Reading a nanobody interface on a NUDIX hydrolase

How does a binder grip a surface where acidic side chains lie beside greasy ones? This site on a NUDIX hydrolase from an unclassified Rathayibacter offers both, across helices, strands and loops, and covering a charge is costly unless something replaces its water. All structures and outcomes here are computed, and none is measured.

Target sequence: MRKGSDALGAKPLLQLCCAAKCIDLDGNILLIKRSKEPRKGAWSLPGGRIEPGETASDAAARELLEETGIVASRLKFHGISEYFDPRFHLVVLVYEVLSWSGVASQGDDALLTDWVKPDALCRLDHTEDLLRDALH

Starting nanobody: QVQLQESGGGLVQAGGSLRLSCAASGSVTSLNLMGWYRQAPGKQREFVAISTRKRSVYAGSVKGRFTISRDNAKNTVYLQMNSLEPEDTAVYYCNVFGNLEMYWGQGTQVTVSA

Here is the predicted structure of the unmutated complex.
């Protein structure tokens, strides 16, 4: 809740998050349409908050499954992406999904999922910094 | 350092039920994903069901007939299989995801006769 930060000078609380990058044989990236702030409605990598007692890589596998139905079998750490605005401060640990099973589909609470070519990102409202960091 | 022990497989007539169990030991907590895959002869291993603490996800071919559940106090996952069909015949593997990869049990045979 951001109301508690008023006493601390209105800085947003730091949140640790994860993201999962699946790239298929044609070079398409699996994206979801975000259902929560920040950037609700923008296309982004599957991911979410790391829960207490959960490793970042386990969180990435869990969020990938919950949002897309894709079951990861091997992950590799890719890097970190940071997001900061007046309301949010996220540190996102990005994992490359080296192997997986299943066919991507939206879950009951996911807005949309799609396999998107990197060249098509400019035509979508998407999380620019995260995807730049994940693709480089 | 995860060990998985499956049990509960066997022979059953079509329409019958079986309950599989998988006990996990080692570096496994209630936050780890646990689930079931299966492999029929000559086919690739395929997803059956997986459990998170928020929800369970099923392959389309078993949805409505199979139920995954979990007893976190025992680090044990279950697969209740109802309305079994001959096409469900396979070796069923328990799995857990941890430390960047999946760990597998030895498998338990389920055979559904017509």
């Amino acid at each position: 809740m951001r109301k508690g930060s008023d006493a601390l000078g209105a800085k947003p609380l730091l949140q640790l998050c994860c993201a999962a990058k699946c790239i298929d044989l044609d070079g398409n990236i699996l994206l979801i349409k975000r259902s929560k702030e920040p950037r609700k409605g923008a296309w982004s990598l599957p991911g979410g908050r790391i829960e207490p007692g959960e490793t970042a890589s386990d969180a990435a596998a869990r969020e990938l499954l919950e949002e897309t139905g894709i079951v990861a079998s091997r992950l590799k750490f890719h890097g970190i992406s940071e997001y900061f605005d007046p309301r949010f401060h996220l540190v996102v640990l990005v994992y490359e999904v080296l192997s997986w099973s299943g066919v991507a589909s939206q879950g009951d609470d996911a807005l949309l999922t799609d396999w998107v070519k990197p060249d098509a990102l400019c035509r979508l409202d998407h999380t620019e910094d995260l995807l730049r960091d994940a693709l480089h | 350092q995860v060990q998985l022990q499956e049990s509960g497989g066997g022979l059953v007539q079509a329409g019958g039920s079986l309950r599989l169990s998988c006990a996990a030991s080692g570096s496994v907590t209630s936050l780890n994903l646990m689930g079931w895959y299966r492999q029929a002869p000559g086919k690739q291993r395929e997803f059956v069901a997986i459990s998170t603490r928020k929800r369970s996800v099923y392959a389309g071919s078993v949805k409505g007939r199979f139920t995954i559940s979990r007893d976190n106090a025992k680090n044990t996952v279950y697969l209740q299989m109802n309305s079994l069909e001959p096409e469900d015949t396979a070796v069923y593997y328990c799995n857990v995801f941890g430390n960047l990869e999946m760990y597998w049990g030895q498998g338990t045979q389920v055979t559904v006769s017509a």

Numbering runs sequentially along each chain, without an antibody scheme. Every mutation is made in the nanobody, on the running best.

Candidate 1. Problem: What does p.Gly98Asp do in CDR3? Solution: It brings a large predicted loss. Gly98 only grazes the target's Asp58, and with aspartate there is no reliable pose. Repulsion between the two carboxylates is a plausible cause. The starting design stays.

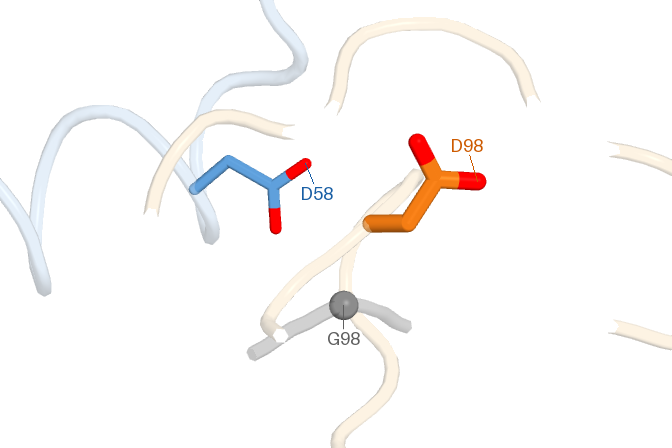
Close-up of p.Gly98Asp laid onto the earlier pose near target Asp58, with the old side chain gray, the new one orange and target residues blue. Throughout, dashed lines are the polar contacts of just the one model drawn; some don't hold up in repeat predictions, and the text doesn't count them.

Candidate 2. Problem: How does p.Thr52Ser fare in CDR2? Solution: A predicted gain makes it the running best. Serine keeps threonine's hydrogen bond and packing with target Glu66 but leaves target Arg62. The binder's Arg55 adds a hydrogen bond to the backbone of target Leu65. Dropping a methyl group may let the loop settle while preserving the hydroxyl.

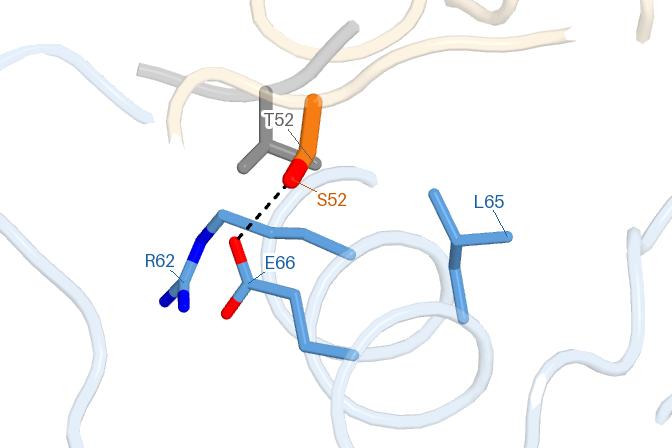
Position 52 in p.Thr52Ser, with target Arg62, Leu65 and Glu66.

Candidate 3. Problem: What follows from p.Leu33Pro in CDR1? Solution: This is a predicted gain, and it is carried forward. Proline retains leucine's contacts with target Arg62 and Leu65, giving up Ala61. Binder Asn32 trades target Glu54 and Arg62 for a hydrogen bond to Asp58. Binder Leu31 now lies against target Glu54, and binder Arg55 bonds to the backbone of target Ser105. The ring may steady the loop in a better-fitting shape.

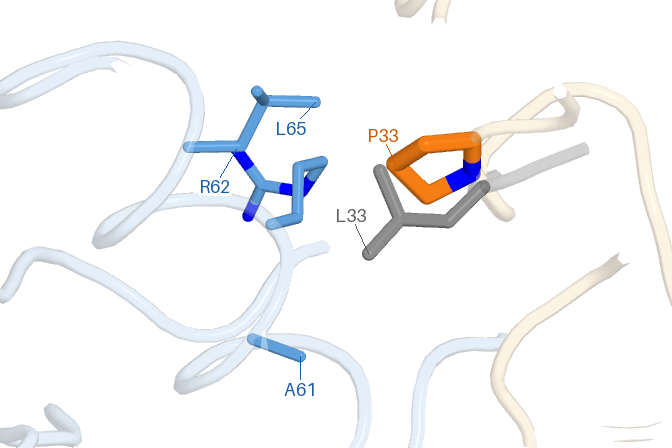
The p.Leu33Pro site beside target Ala61, Arg62 and Leu65.

Candidate 4. Problem: What about p.Gly98Arg in CDR3? Solution: The outcome is a predicted gain, and arginine joins the running best. Where glycine skimmed target Asp58, arginine forms a salt bridge. Binder Leu31 and Tyr37 also pick up packing against target Glu51 and Ser101, respectively. The charge may help, but so may simply replacing flexible glycine with a residue that Asp58 does not repel.

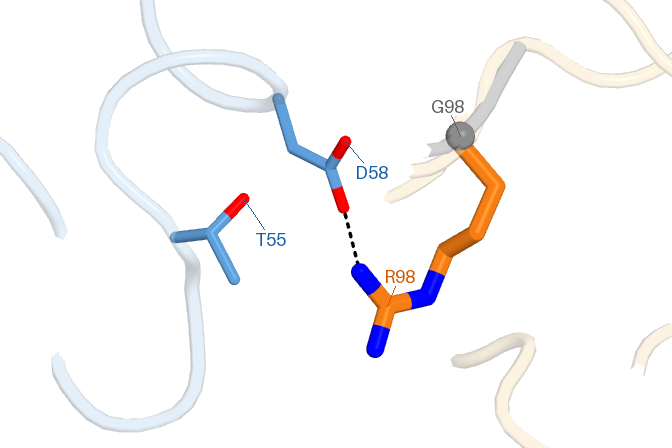
A view of p.Gly98Arg with target Thr55 and Asp58.

Candidate 5. Problem: Where does p.Arg98Met lead? Solution: The prediction is essentially unchanged, so Arg98 stays. Methionine loses the salt bridge and hardly reaches target Asp58. Binder Phe97 gains contact with target Arg74, binder Tyr37 loses its packing against target Ser101, and binder Arg53 approaches the like-charged target Arg62. The bridge appears dispensable.

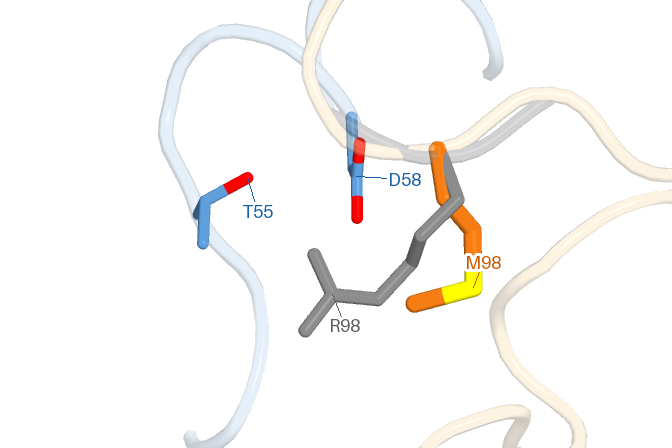
Target Thr55 and Asp58 beside p.Arg98Met.

Candidate 6. Problem: Does p.Met102Leu matter in CDR3? Solution: It is a predicted draw, and Met102 remains. Both residues rest against target Ser73 and form a main-chain hydrogen bond with it, a bond that need not depend on the side chain.

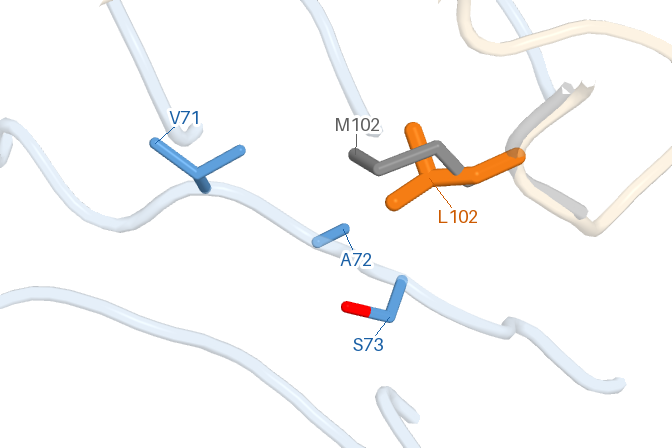
Close-up of p.Met102Leu with target Val71, Ala72 and Ser73.

Candidate 7. Problem: What is the effect of p.Leu100Arg in CDR3? Solution: Neither gain nor loss is predicted, so leucine stays. Arginine keeps the packing against target Ser57 and Leu75 and the main-chain bond to Leu75, but loses Tyr95. Binder Tyr37 no longer packs against target Ser101. Arginine's hydrocarbon stem probably stands in for much of leucine.

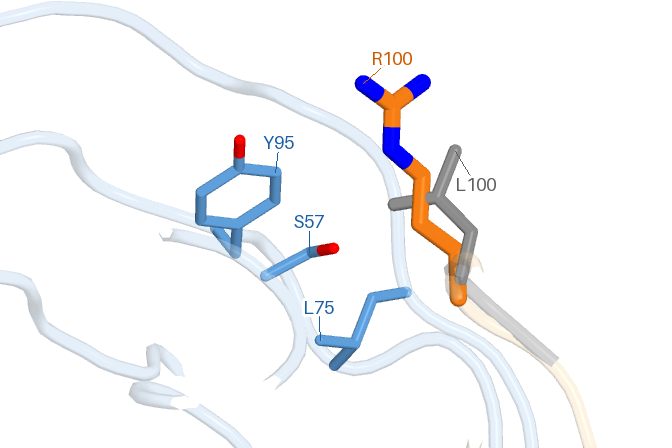
Position 100 in p.Leu100Arg, with target Ser57, Leu75 and Tyr95.

Candidate 8. Problem: And p.Asn99Thr, also in CDR3? Solution: It comes out level in the prediction and is not kept. The backbone hydrogen bond to target Asp58 persists and one to target Ser57 appears, while binder Leu100 loses contact with Ser57. These shifts may offset each other.

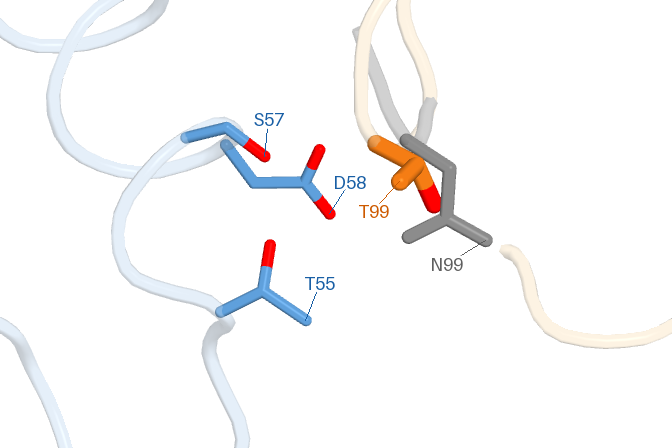
The p.Asn99Thr site with target Thr55, Ser57 and Asp58.

Candidate 9. Problem: How does p.Phe97Ile fare in CDR3? Solution: A large predicted loss leaves the running best in place. Phenylalanine packs against target Ala61, Ala72, Ser73 and Leu75, whereas isoleucine merely brushes Asp58, Ala61, Val71 and Ala72. Binder Arg55 loses its bond to target Leu65, and binder Arg53 gains a salt bridge to target Glu51 while nearing Arg62. A shorter, branched side chain apparently cannot cover this patch as the ring does.

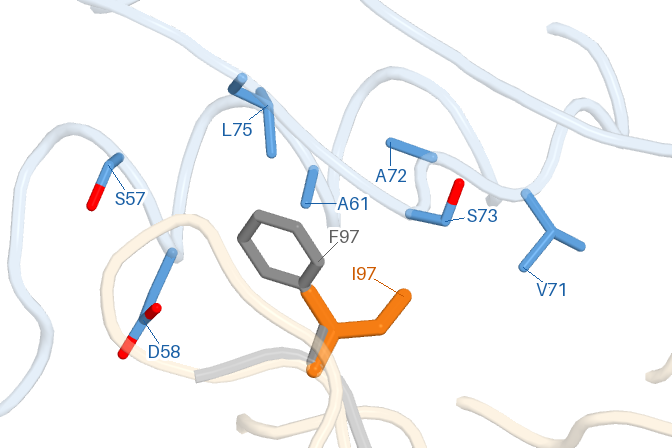
A view of p.Phe97Ile among target Ala61, Val71, Ala72, Ser73 and Leu75.

Candidate 10. Problem: What does p.Arg98Gln do? Solution: The predicted result is a tie, and arginine stays. Glutamine exchanges the salt bridge for a glancing contact with target Asp58. Like methionine, this polar residue suggests that positive charge is optional.

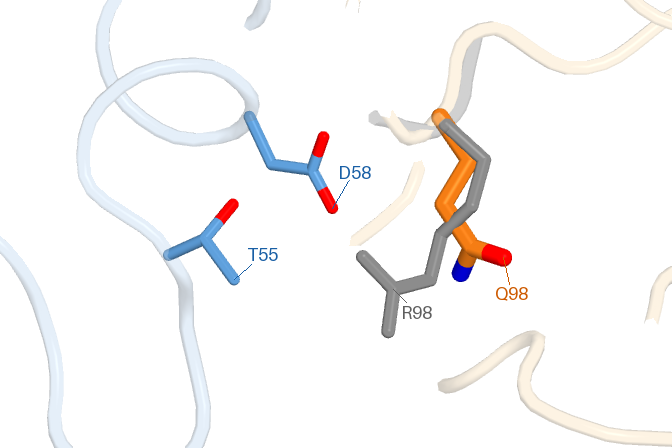
Close-up of p.Arg98Gln near target Thr55 and Asp58.

Candidate 11. Problem: What happens with p.Arg98Tyr? Solution: No real change is predicted, and the running best stands. Tyrosine forms no salt bridge and scarcely meets target Asp58. The position seems open enough to accommodate a ring without using it.

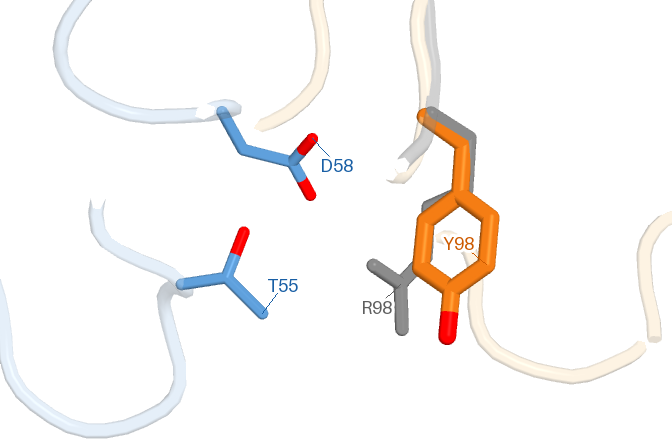
Target Thr55 and Asp58 alongside p.Arg98Tyr.

Candidate 12. Problem: How does p.Leu100Phe compare? Solution: It matches the running best in the prediction, so Leu100 remains. Phenylalanine reproduces leucine's packing against target Ser57, Leu75 and Tyr95 and its main-chain bond to Leu75. The extra bulk finds no new partner.

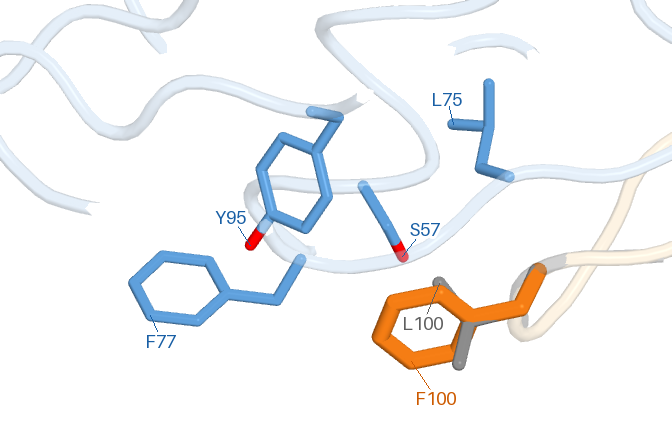
The p.Leu100Phe site with target Ser57, Leu75, Phe77 and Tyr95.

Candidate 13. Problem: What comes of p.Asn99Pro? Solution: The predicted loss is large, and Asn99 stays. Proline packs against target Ala61 and Leu75 but lacks the backbone NH that presumably supplies the bond to Asp58. Binder Asn32 also loses its bond to Asp58, and binder Tyr37 parts from target Ser101. New packing by binder Val57, Phe97 and Arg98 does not compensate. The missing donor and constrained backbone probably shift the pose.

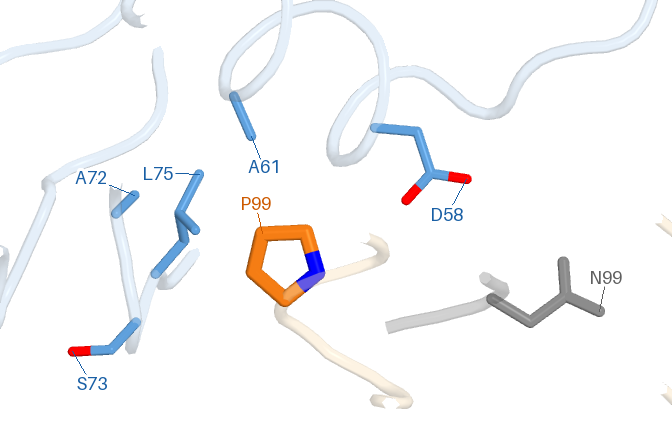
Close-up of p.Asn99Pro, the old binder laid onto the new pose, with target Asp58, Ala61 and Leu75.

Candidate 14. Problem: What about p.Arg98Lys? Solution: This is a predicted draw, and Arg98 is retained. Lysine preserves the salt bridge to target Asp58 and also packs against it, while binder Phe97 reaches target Arg74. Either cation serves, though neither clearly beats the neutral replacements.

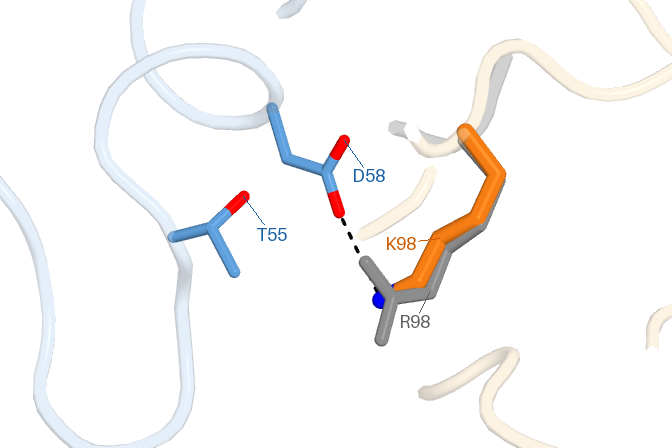
Position 98 in p.Arg98Lys, with target Thr55 and Asp58.

Candidate 15. Problem: What does p.Phe97Gly do? Solution: It gives a predicted loss, so phenylalanine stays. The ring's packing disappears, leaving a faint contact with target Asp58. Binder Tyr37 loses target Ser101, and binder Ser52 loses its bond to target Glu66, although binder Leu31 and Val57 find new packing. An uncovered patch is the likely cost; the contacts do not explain why glycine suffers less than isoleucine.

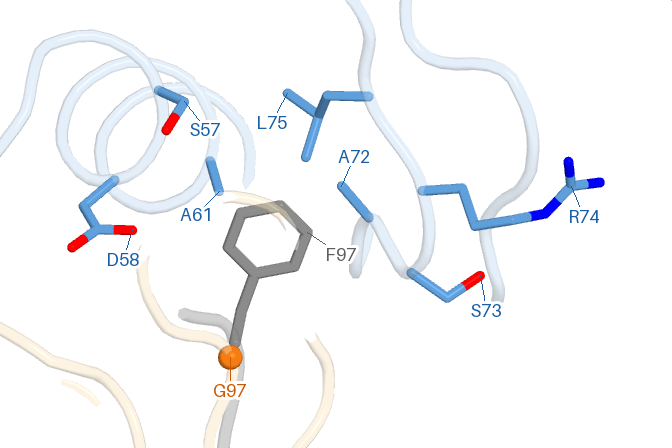
A view of p.Phe97Gly with target Asp58, Ala61, Ala72, Ser73 and Leu75.

Candidate 16. Problem: How does p.Asn99Gln fare? Solution: The prediction holds steady, and asparagine remains. Glutamine keeps the backbone bond to target Asp58 and adds one to Ser57, while binder Leu100 and Tyr37 lose packing against target Ser57 and Ser101, respectively. As with threonine, the backbone seems to matter more than the side chain.

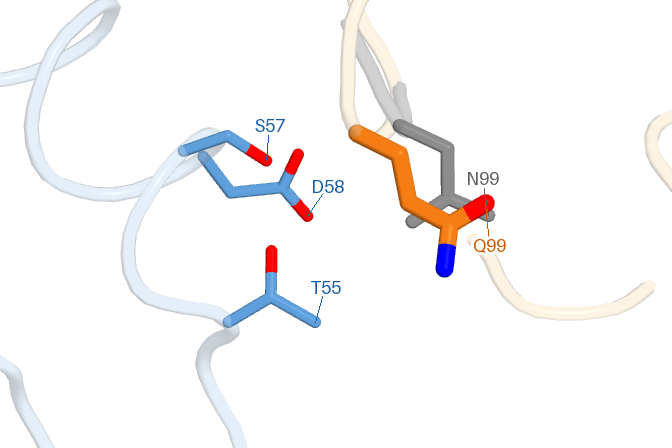
Target Thr55, Ser57 and Asp58 around p.Asn99Gln.

The best design overall is candidate 4, carrying p.Thr52Ser/p.Leu33Pro/p.Gly98Arg. It shows a large predicted gain over the start and has a confidently modelled interface.

Final nanobody: QVQLQESGGGLVQAGGSLRLSCAASGSVTSLNPMGWYRQAPGKQREFVAISSRKRSVYAGSVKGRFTISRDNAKNTVYLQMNSLEPEDTAVYYCNVFRNLEMYWGQGTQVTVSA

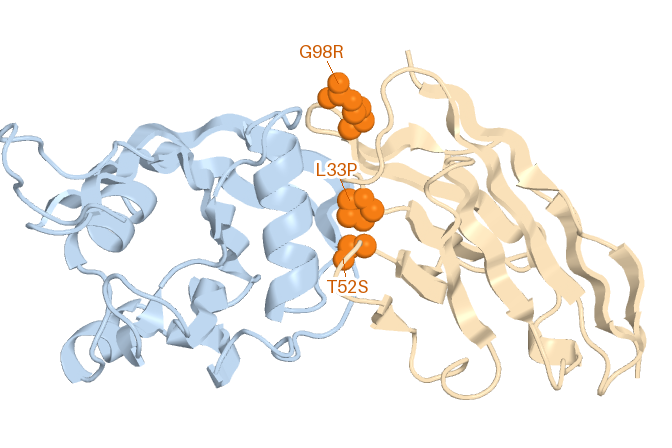
The whole final complex, with the target pale blue, the binder pale orange and the side chains that differ from the start as orange spheres.

What does this target want? In CDR3, the predictions favor an aromatic ring at binder position 97, spanning target Ala61, Ala72, Ser73 and Leu75. Binder positions 99, 100 and 102 supply backbone hydrogen bonds to target Asp58, Leu75 and Ser73, respectively, and tolerate some side-chain variety. At binder position 98, arginine, lysine, methionine, glutamine and tyrosine do about equally well.

Elsewhere, the predictions favor compact binder Pro33 against target Arg62 and Leu65, and the small hydroxyl side chain of binder Ser52 at target Glu66. The binder's Phe47, Ile50 and Val57 cover target Leu65 and Val71, while its Asn32, Tyr37 and Arg55 add hydrogen bonds, though none of these six is tested by mutation. In the binder, the predictions argue against aspartate at 98, proline at 99, and replacing the ring at 97 with isoleucine or glycine.